Mutations in a minibinder against a Nocardia DoxX family protein

The target was a DoxX family protein from Nocardia, possibly a single domain of it.

Target sequence: MKKLVGPLSTALGVARIVLGLGYMFNPKLLNIATFGPDGDTPELRITNKMLGVREIIMGSVTLSAARSGSPVLSKSLLASAAADAWDGFGALTTAGASRQAKLSVGFVALTAAALEATAGSLAAER

Starting binder sequence: DFIDILKILIAILKTAVKLLKADQADEGDPDPTTDKAIKTLEALAKFYEKVLKKVEKDDDDDKAKKALQ

Predicted starting complex, target first:
Amino acid sequence: MKKLVGPLSTALGVARIVLGLGYMFNPKLLNIATFGPDGDTPELRITNKMLGVREIIMGSVTLSAARSGSPVLSKSLLASAAADAWDGFGALTTAGASRQAKLSVGFVALTAAALEATAGSLAAER
Amino acid sequence: DFIDILKILIAILKTAVKLLKADQADEGDPDPTTDKAIKTLEALAKFYEKVLKKVEKDDDDDKAKKALQ
Repeated sequence: MKKLVGPLSTALGVARIVLGLGYMFNPKLLNIATFGPDGDTPELRITNKMLGVREIIMGSVTLSAARSGSPVLSKSLLASAAADAWDGFGALTTAGASRQAKLSVGFVALTAAALEATAGSLAAER
Repeated sequence: DFIDILKILIAILKTAVKLLKADQADEGDPDPTTDKAIKTLEALAKFYEKVLKKVEKDDDDDKAKKALQ
């Protein structure tokens, strides 16, 4: 197993759980930080909370697999990469969102997808 | 601010490449998956650098226009 698979997988899983907790318990803060003061709405907070629990579930699977040496680690990372790639594509193609919001969310999500794909591919090698 | 975010993303990608290259050197045998990851992350960082230069130029032009008003 590559030396970096464990640390990178742990960091990615922890980051996803932290982000998920933020969306569940303080979605307003994350929306203002991402989109500015006018980017936070009550309707968006409903979606944020739904996303947050899904992020926690995905991050917990990755983190648990990294800690236990489970063969599911690679699959969880590649699934996370696919999800984040879609998030990046979705952000970049959302008509009506500000250019800065689309680019910021899009590039962050695509970078996460690339790191997850790297970690997942390395984990598949053993 | 997107410029600041992009700079951070480039730094993350370059650090990941550096660590992958160091790990590969320690193993002694080339690994095609690590080679592909290095190439992919390097290409992404170079693309992000091109985007950064374009966005920084556009931002500088906007500030120059406002300063002339």

All structures and binding effects here were computed rather than measured, and they may be mistaken.

1. Binding-wise, the V55S variant was predicted to be improved. Binder position 55, in helix 2, made no lasting contact with the target as either valine or serine, so the contacts did not explain the gain. V55S was carried into the working design.

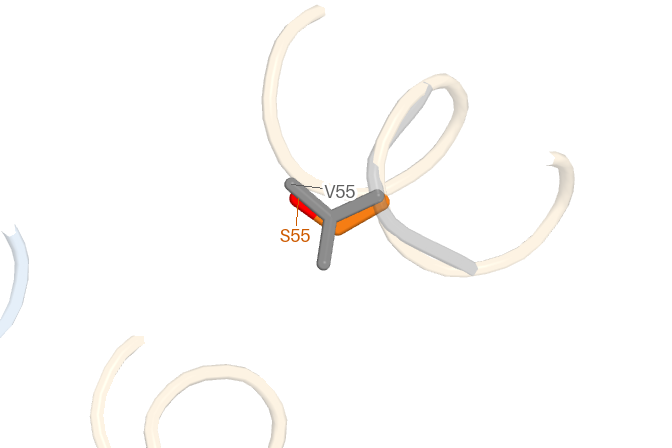
Binder mutation V55S, with the old side chain in gray and the new one in orange; target residues, blue in these close-ups, are too distant to appear here. Dashes in these pictures mark polar contacts in a single prediction; the text counts only contacts that most of the models share.

2. For F2V+D23G+K54Q, predicted binding to the target was much lower, and the binder could not be placed reliably. In helix 1, binder F2 had rested against target L103, S104 and F107, with a backbone hydrogen bond to target Q100. Binder D23 had only grazed target K2, K3 and L4, and binder K54 had no regular partner. Valine offers less nonpolar surface than phenylalanine, and glycine tends to loosen a helix, so either could have contributed. The variant was dropped.

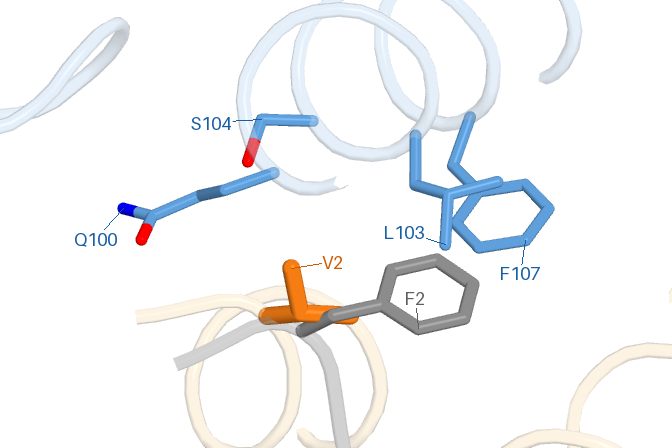
Binder mutation F2V with target Q100, L103, S104 and F107.

3. With L6Q+L19Y+T34S in place, the binder was expected to bind the target far worse, and no dependable bound structure emerged. Binder L6 had lain against target F107 and binder L19 against target L4, while binder T34 had just brushed target K2 and L122. A polar glutamine beside an aromatic ring, or a bulky tyrosine in a leucine's space, could have disturbed the greasy contacts along helix 1. The three effects could not be separated, and none of the mutations was kept.

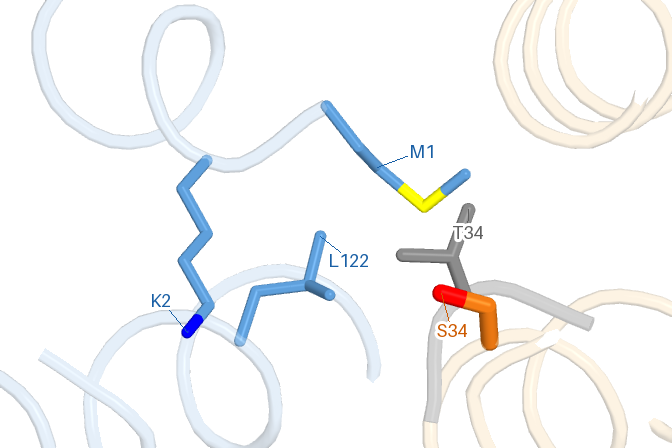
Binder mutation T34S with target M1, K2 and L122.

4. The Y48T+L68H variant showed much poorer predicted binding, with its position on the target left uncertain. Binder Y48, in helix 2, had pressed against target F107 and hydrogen-bonded to target T111. Threonine also has a hydroxyl, but it lacks the ring and the reach of tyrosine. Since binder L68 had no persistent target contact, Y48T was the likelier cause, though this pair could not establish that. The working design stayed as it was.

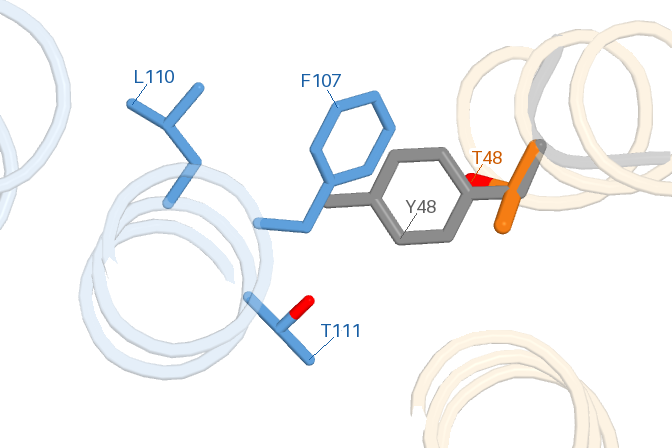
Binder mutation Y48T, overlaid on the earlier design's pose, with target F107, L110 and T111.

5. In binding terms, the T34A+V51T variant was modelled as improved. Binder A34 skimmed target K2 and L122 as the threonine had, and binder T51, close to valine in shape, kept the contact with target F107. The new contacts arose elsewhere: binder D23 settled against target K3, and binder Q24 hydrogen-bonded to target K2. Alanine favors helices and may have helped seat this end of the binder, but neither mutation could be credited alone. Both joined V55S in the working design.

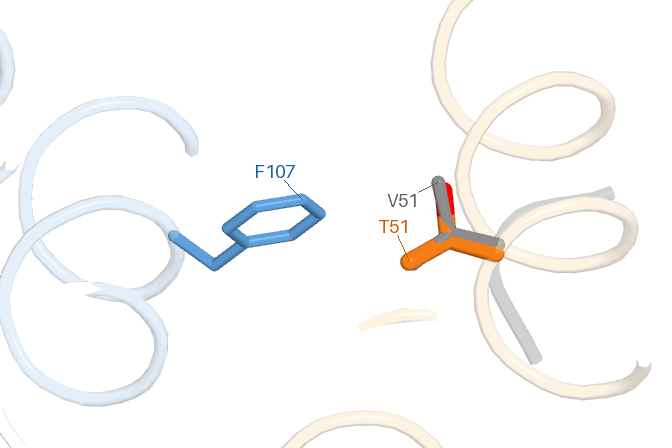
Binder mutation V51T with target F107.

6. For F2V+D31H+F47L, computed binding was lower. Binder V2 touched target Q100 and L103 but no longer reached S104 or F107, and binder L47 lost the phenylalanine's contact with target F107. Binder I5 picked up target S104. In the binder's loop, H31 gave up the salt bridge to target K2, instead touching target M1 and hydrogen-bonding to target E125. Binder D23 shifted from target K3 to M1, and binder Q24 lost its bond to target K2. Stripping two aromatic neighbors from target F107 was a plausible cost, although the loop had changed too. The variant was set aside.

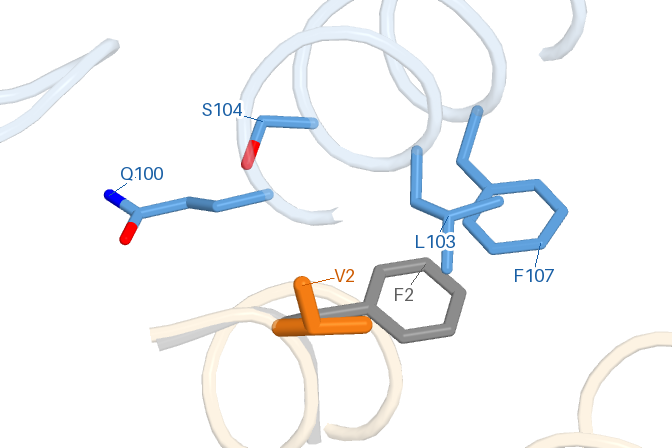
Binder mutation F2V with target Q100, L103, S104 and F107.

7. With D1S+D31H+K54Q, the binder was predicted to bind about as well as the working design. Binder S1 lost a faint contact with target Q100, and position 54 remained out of contact. Binder H31 again exchanged target K2 for M1 and E125, with similar changes at binder D23 and Q24. The aspartate had attracted target K2 but also sat near the negative E125, so replacing it may have been an even trade. This pointed to F2V, F47L or both as the cause of the decline in variant 6. Nothing was carried forward.

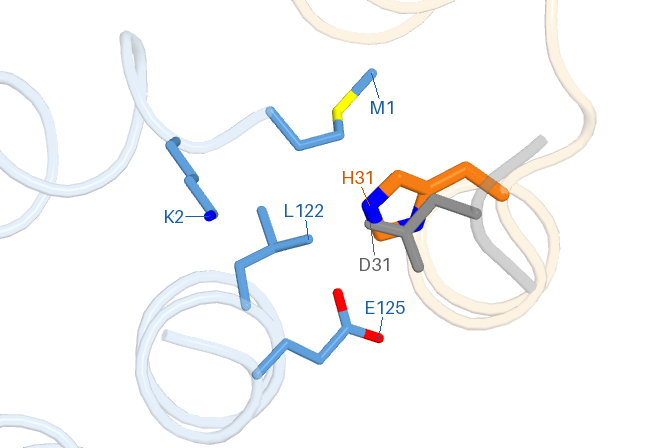
Binder mutation D31H with target M1, K2, L122 and E125.

8. The Y48T variant showed far poorer computed binding and had no trustworthy placement on the target. In the working design, binder Y48 lay against target F107 and hydrogen-bonded both to that residue's backbone and to target T111. This single mutation was enough to reproduce the loss seen in variant 4. A short, branched threonine presumably could neither cover the target ring nor deliver its hydroxyl to those partners. Y48 was retained.

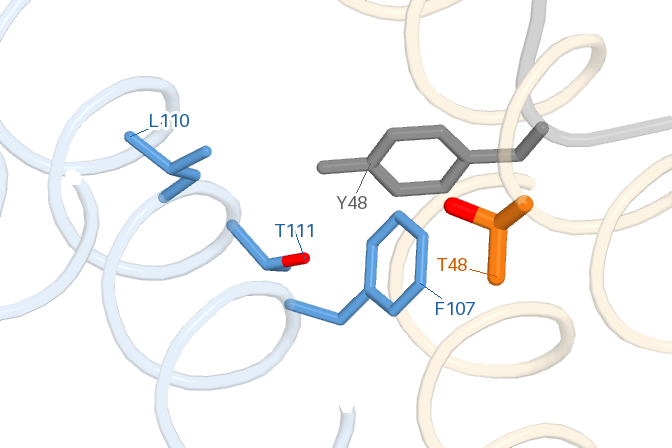
Binder mutation Y48T with target F107, L110 and T111.

9. As for binding, the I5L+A34Y variant was predicted to be essentially unchanged. Both light contacts became firmer, with binder L5 against target S104 and V108 and binder Y34 against target K2 and L122. Binder F2 also gained target Q100, and binder L20 gained target T118. However, binder Q24 lost its hydrogen bond to target K2, and binder D31 no longer packed against that lysine. The gains and losses may have cancelled, a reminder that extra packing need not improve a design. Neither mutation was adopted.

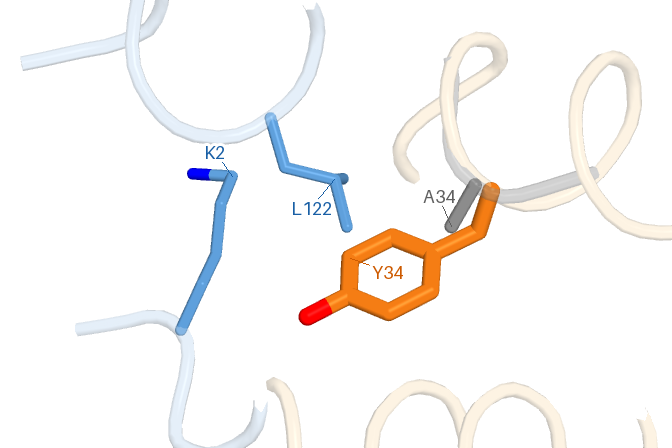
Binder mutation A34Y with target K2 and L122.

10. For L6Y+L19F+L41S, modelled binding was much lower, and the complex was poorly defined. The three binder leucines had contacted target F107, L4 and A114, respectively. The new rings in helix 1 may have crowded their sites, while serine in helix 2 removed nonpolar surface opposite target A114. As in variant 3, positions 6 and 19 changed together, so their separate importance remained unknown. The leucines were kept.

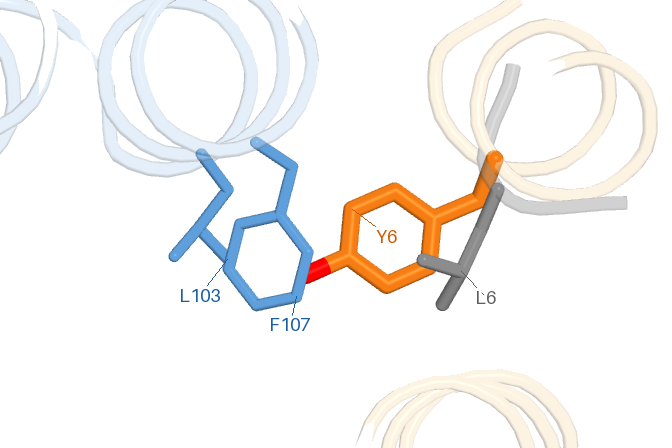
Binder mutation L6Y, overlaid on the earlier design's pose, with target L103 and F107.

11. Carrying L13M+A16F+Y48F, the binder was expected to bind far worse, and the prediction found no convincing arrangement. Binder L13 had sat against target T111, and binder A16 had lightly touched target L115. Phenylalanine at 48 preserved the ring but lacked the hydroxyl for bonding to target T111 and the F107 backbone. That loss could have mattered, but so could a large ring in the space of A16 or a more flexible side chain at 13. The variant was discarded.

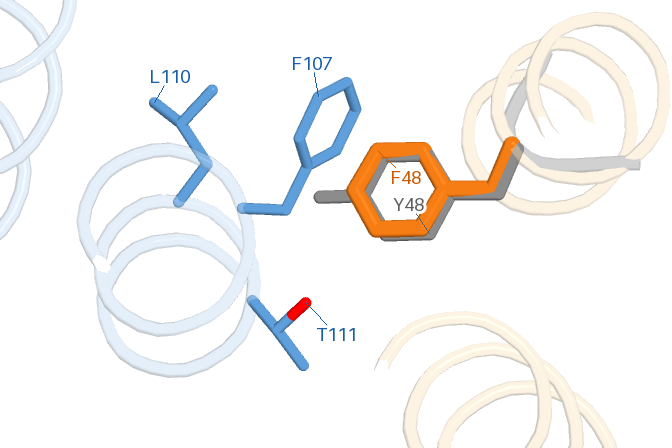
Binder mutation Y48F with target F107, L110 and T111.

12. The L6M+A34I variant showed much poorer predicted binding, without a reliable bound position. Binder L6 had been in contact with target F107, and binder A34 marginally with target K2 and L122. Both replacements were still hydrophobic, so shape may have mattered more than polarity. Bulk at 34 was a weak explanation, because tyrosine had been accommodated in variant 9. Isoleucine's branching near the backbone or the loss of leucine's fit at 6 remained possible. The working design was unaltered.

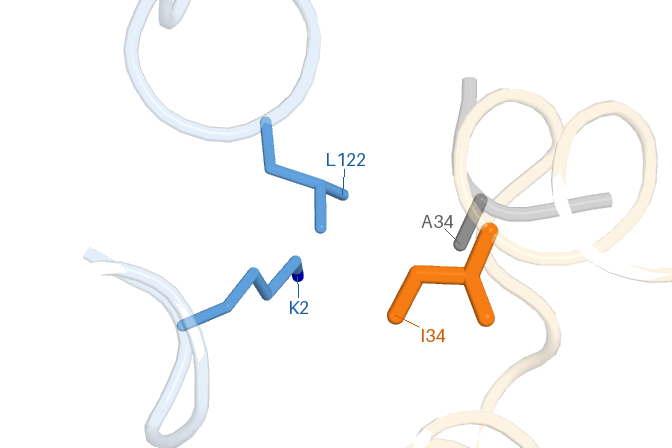
Binder mutation A34I with target K2 and L122.

13. Binding-wise, the D1S+Q24V+D61K variant was computed to be improved. Binder V24 only grazed target K2, giving up the glutamine's hydrogen bond. Binder S1 lost the slight contact with target Q100, and position 61 had no steady partner before or after. Meanwhile, binder L20 moved from target L4 to K2 and L122, and binder T33 let go of L122. This repacking may have helped, as might the binder's reduced negative charge, but the contacts singled out no mutation. All three entered the working design.

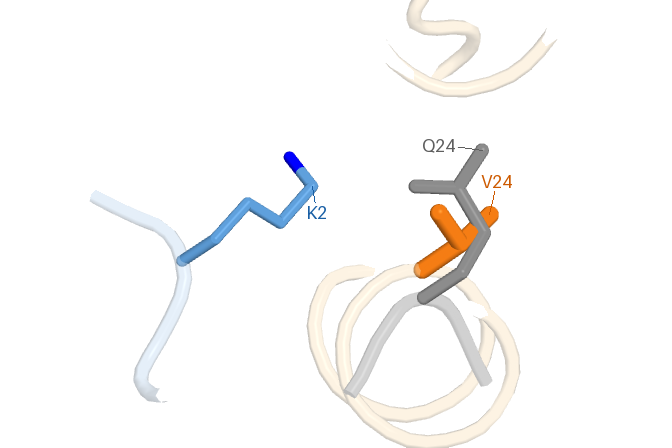
Binder mutation Q24V with target K2.

14. For F2V+F47L+Y48T, predicted binding was far lower, and no credible complex was obtained. Binder F2, F47 and Y48 had all touched target F107, so the variant removed the aromatic cluster around it along with the tyrosine's hydrogen bonds. Y48T alone had already caused a large loss, so this result said little more about the phenylalanines. The mutations were rejected.

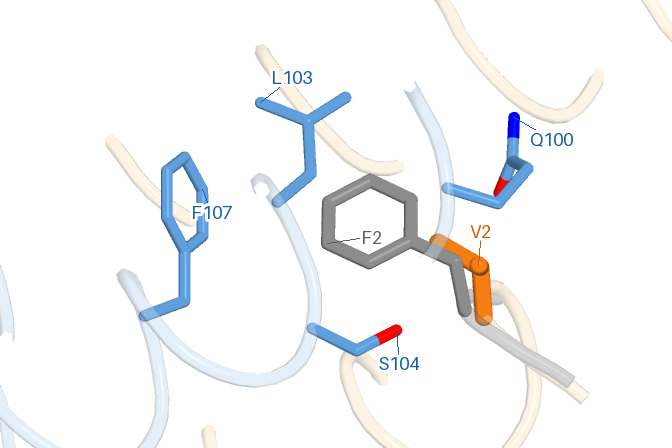
Binder mutation F2V, overlaid on the earlier design's pose, with target Q100, L103, S104 and F107.

15. With I5L+L13F+D23E in place, the binder was expected to bind much worse, and its location on the target was unresolved. Binder I5 had been at the fringe of target S104 and V108, and binder L13 against target T111. Binder D23 had nestled against target K2 and K3, hydrogen-bonding to the backbone of K3 and L4. Glutamate keeps the charge but is longer, which could spoil such bonds, and phenylalanine could crowd target T111. I5L was less suspect, having been tolerated in variant 9. None was kept.

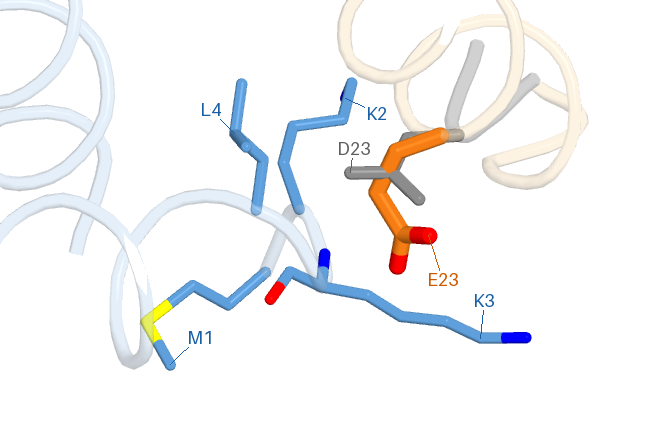
Binder mutation D23E, overlaid on the earlier design's pose, with target M1, K2, K3 and L4.

16. The L20M+T33V+L44F variant showed far poorer modelled binding, although it still had a defined position on the target. Binder M20 lay against target L4 and T118 rather than K2 and L122, and binder D23 stopped packing on target K2. Binder V33 touched target S121, L122 and E125 but had no hydroxyl to maintain the hydrogen bond to E125. Binder F44 pressed on target A114, where leucine had only brushed L110 and A114. The added nonpolar contact apparently did not offset the losses around target K2 and E125. The variant was not pursued.

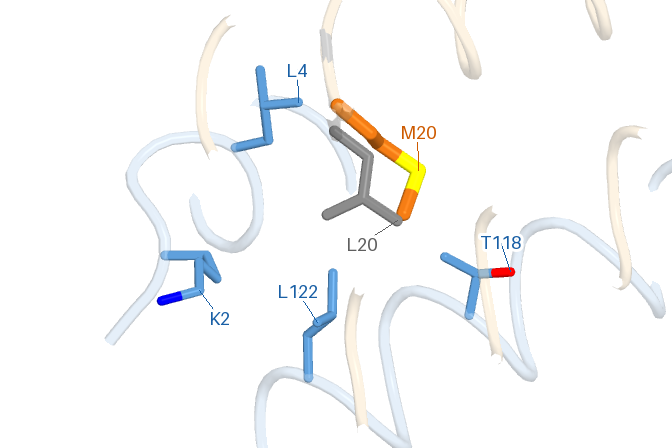
Binder mutation L20M with target K2, L4, T118 and L122.

17. In terms of binding, the D26R+A34L variant was predicted to be severely impaired. Binder D26, in helix 1, had formed a salt bridge with target K3, whereas arginine put a positive charge beside that lysine. Binder L34 packed on target L122, replacing alanine's faint contacts with K2, L122 and E125. Binder L20 lost target K2 and L122, and binder D23 lost its packing on K2. Charge repulsion was a likely contributor, but L34 may also have displaced L20. Neither mutation was carried forward.

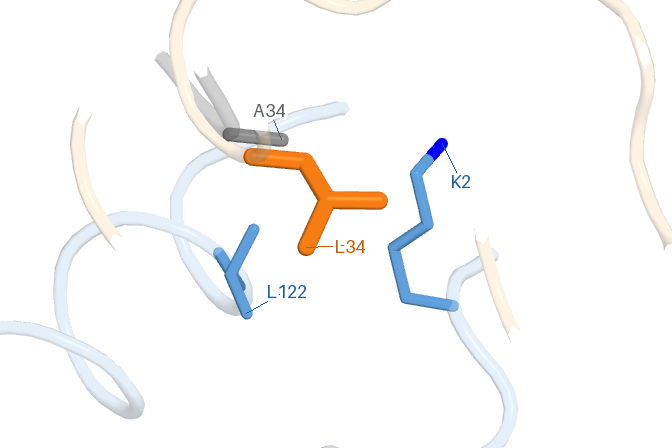
Binder mutation A34L with target K2 and L122.

The best design overall was variant 13, which carried D1S+Q24V+T34A+V51T+V55S+D61K and was predicted to bind far better than the starting binder, with a confidently modelled interface.

Final binder sequence: SFIDILKILIAILKTAVKLLKADVADEGDPDPTADKAIKTLEALAKFYEKTLKKSEKDDDKDKAKKALQ

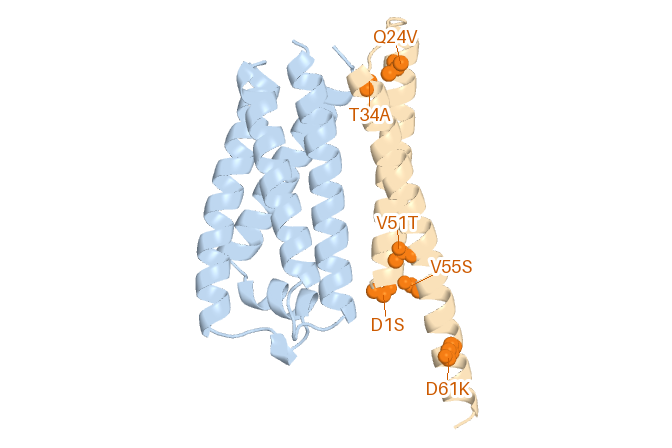
The final complex, with the target in pale blue, the binder in pale orange and side chains that differ from the start as orange spheres.

For this target, the predictions favored a nonpolar face built around target F107, with aromatics at binder F2, F47 and Y48, leucines at 6 and 9, and a small threonine tolerated at 51. Y48 had the clearest support, since Y48T alone caused a large predicted loss; tyrosine supplied both a ring and a hydroxyl able to reach target T111. Binder L13, L19, L20, A37 and L41 extended the nonpolar face over target T111, L4, L122, T118 and A114.

At the target's N-terminus, the predictions favored acidic partners: binder D23 for the backbone of K3 and L4, D26 for K3, and E27 for K2. Binder D31 also paired with target K2 but appeared replaceable by histidine, and binder T33 offered a hydroxyl to target E125.

The predictions argued against shrinking the aromatics, swapping the interface leucines for polar or bulkier residues, lengthening D23, or placing positive charge beside target K3, though most of this evidence came from combined mutations. The predicted gains came from variants that left these main contact residues in place and changed positions at the edge of the interface or away from it.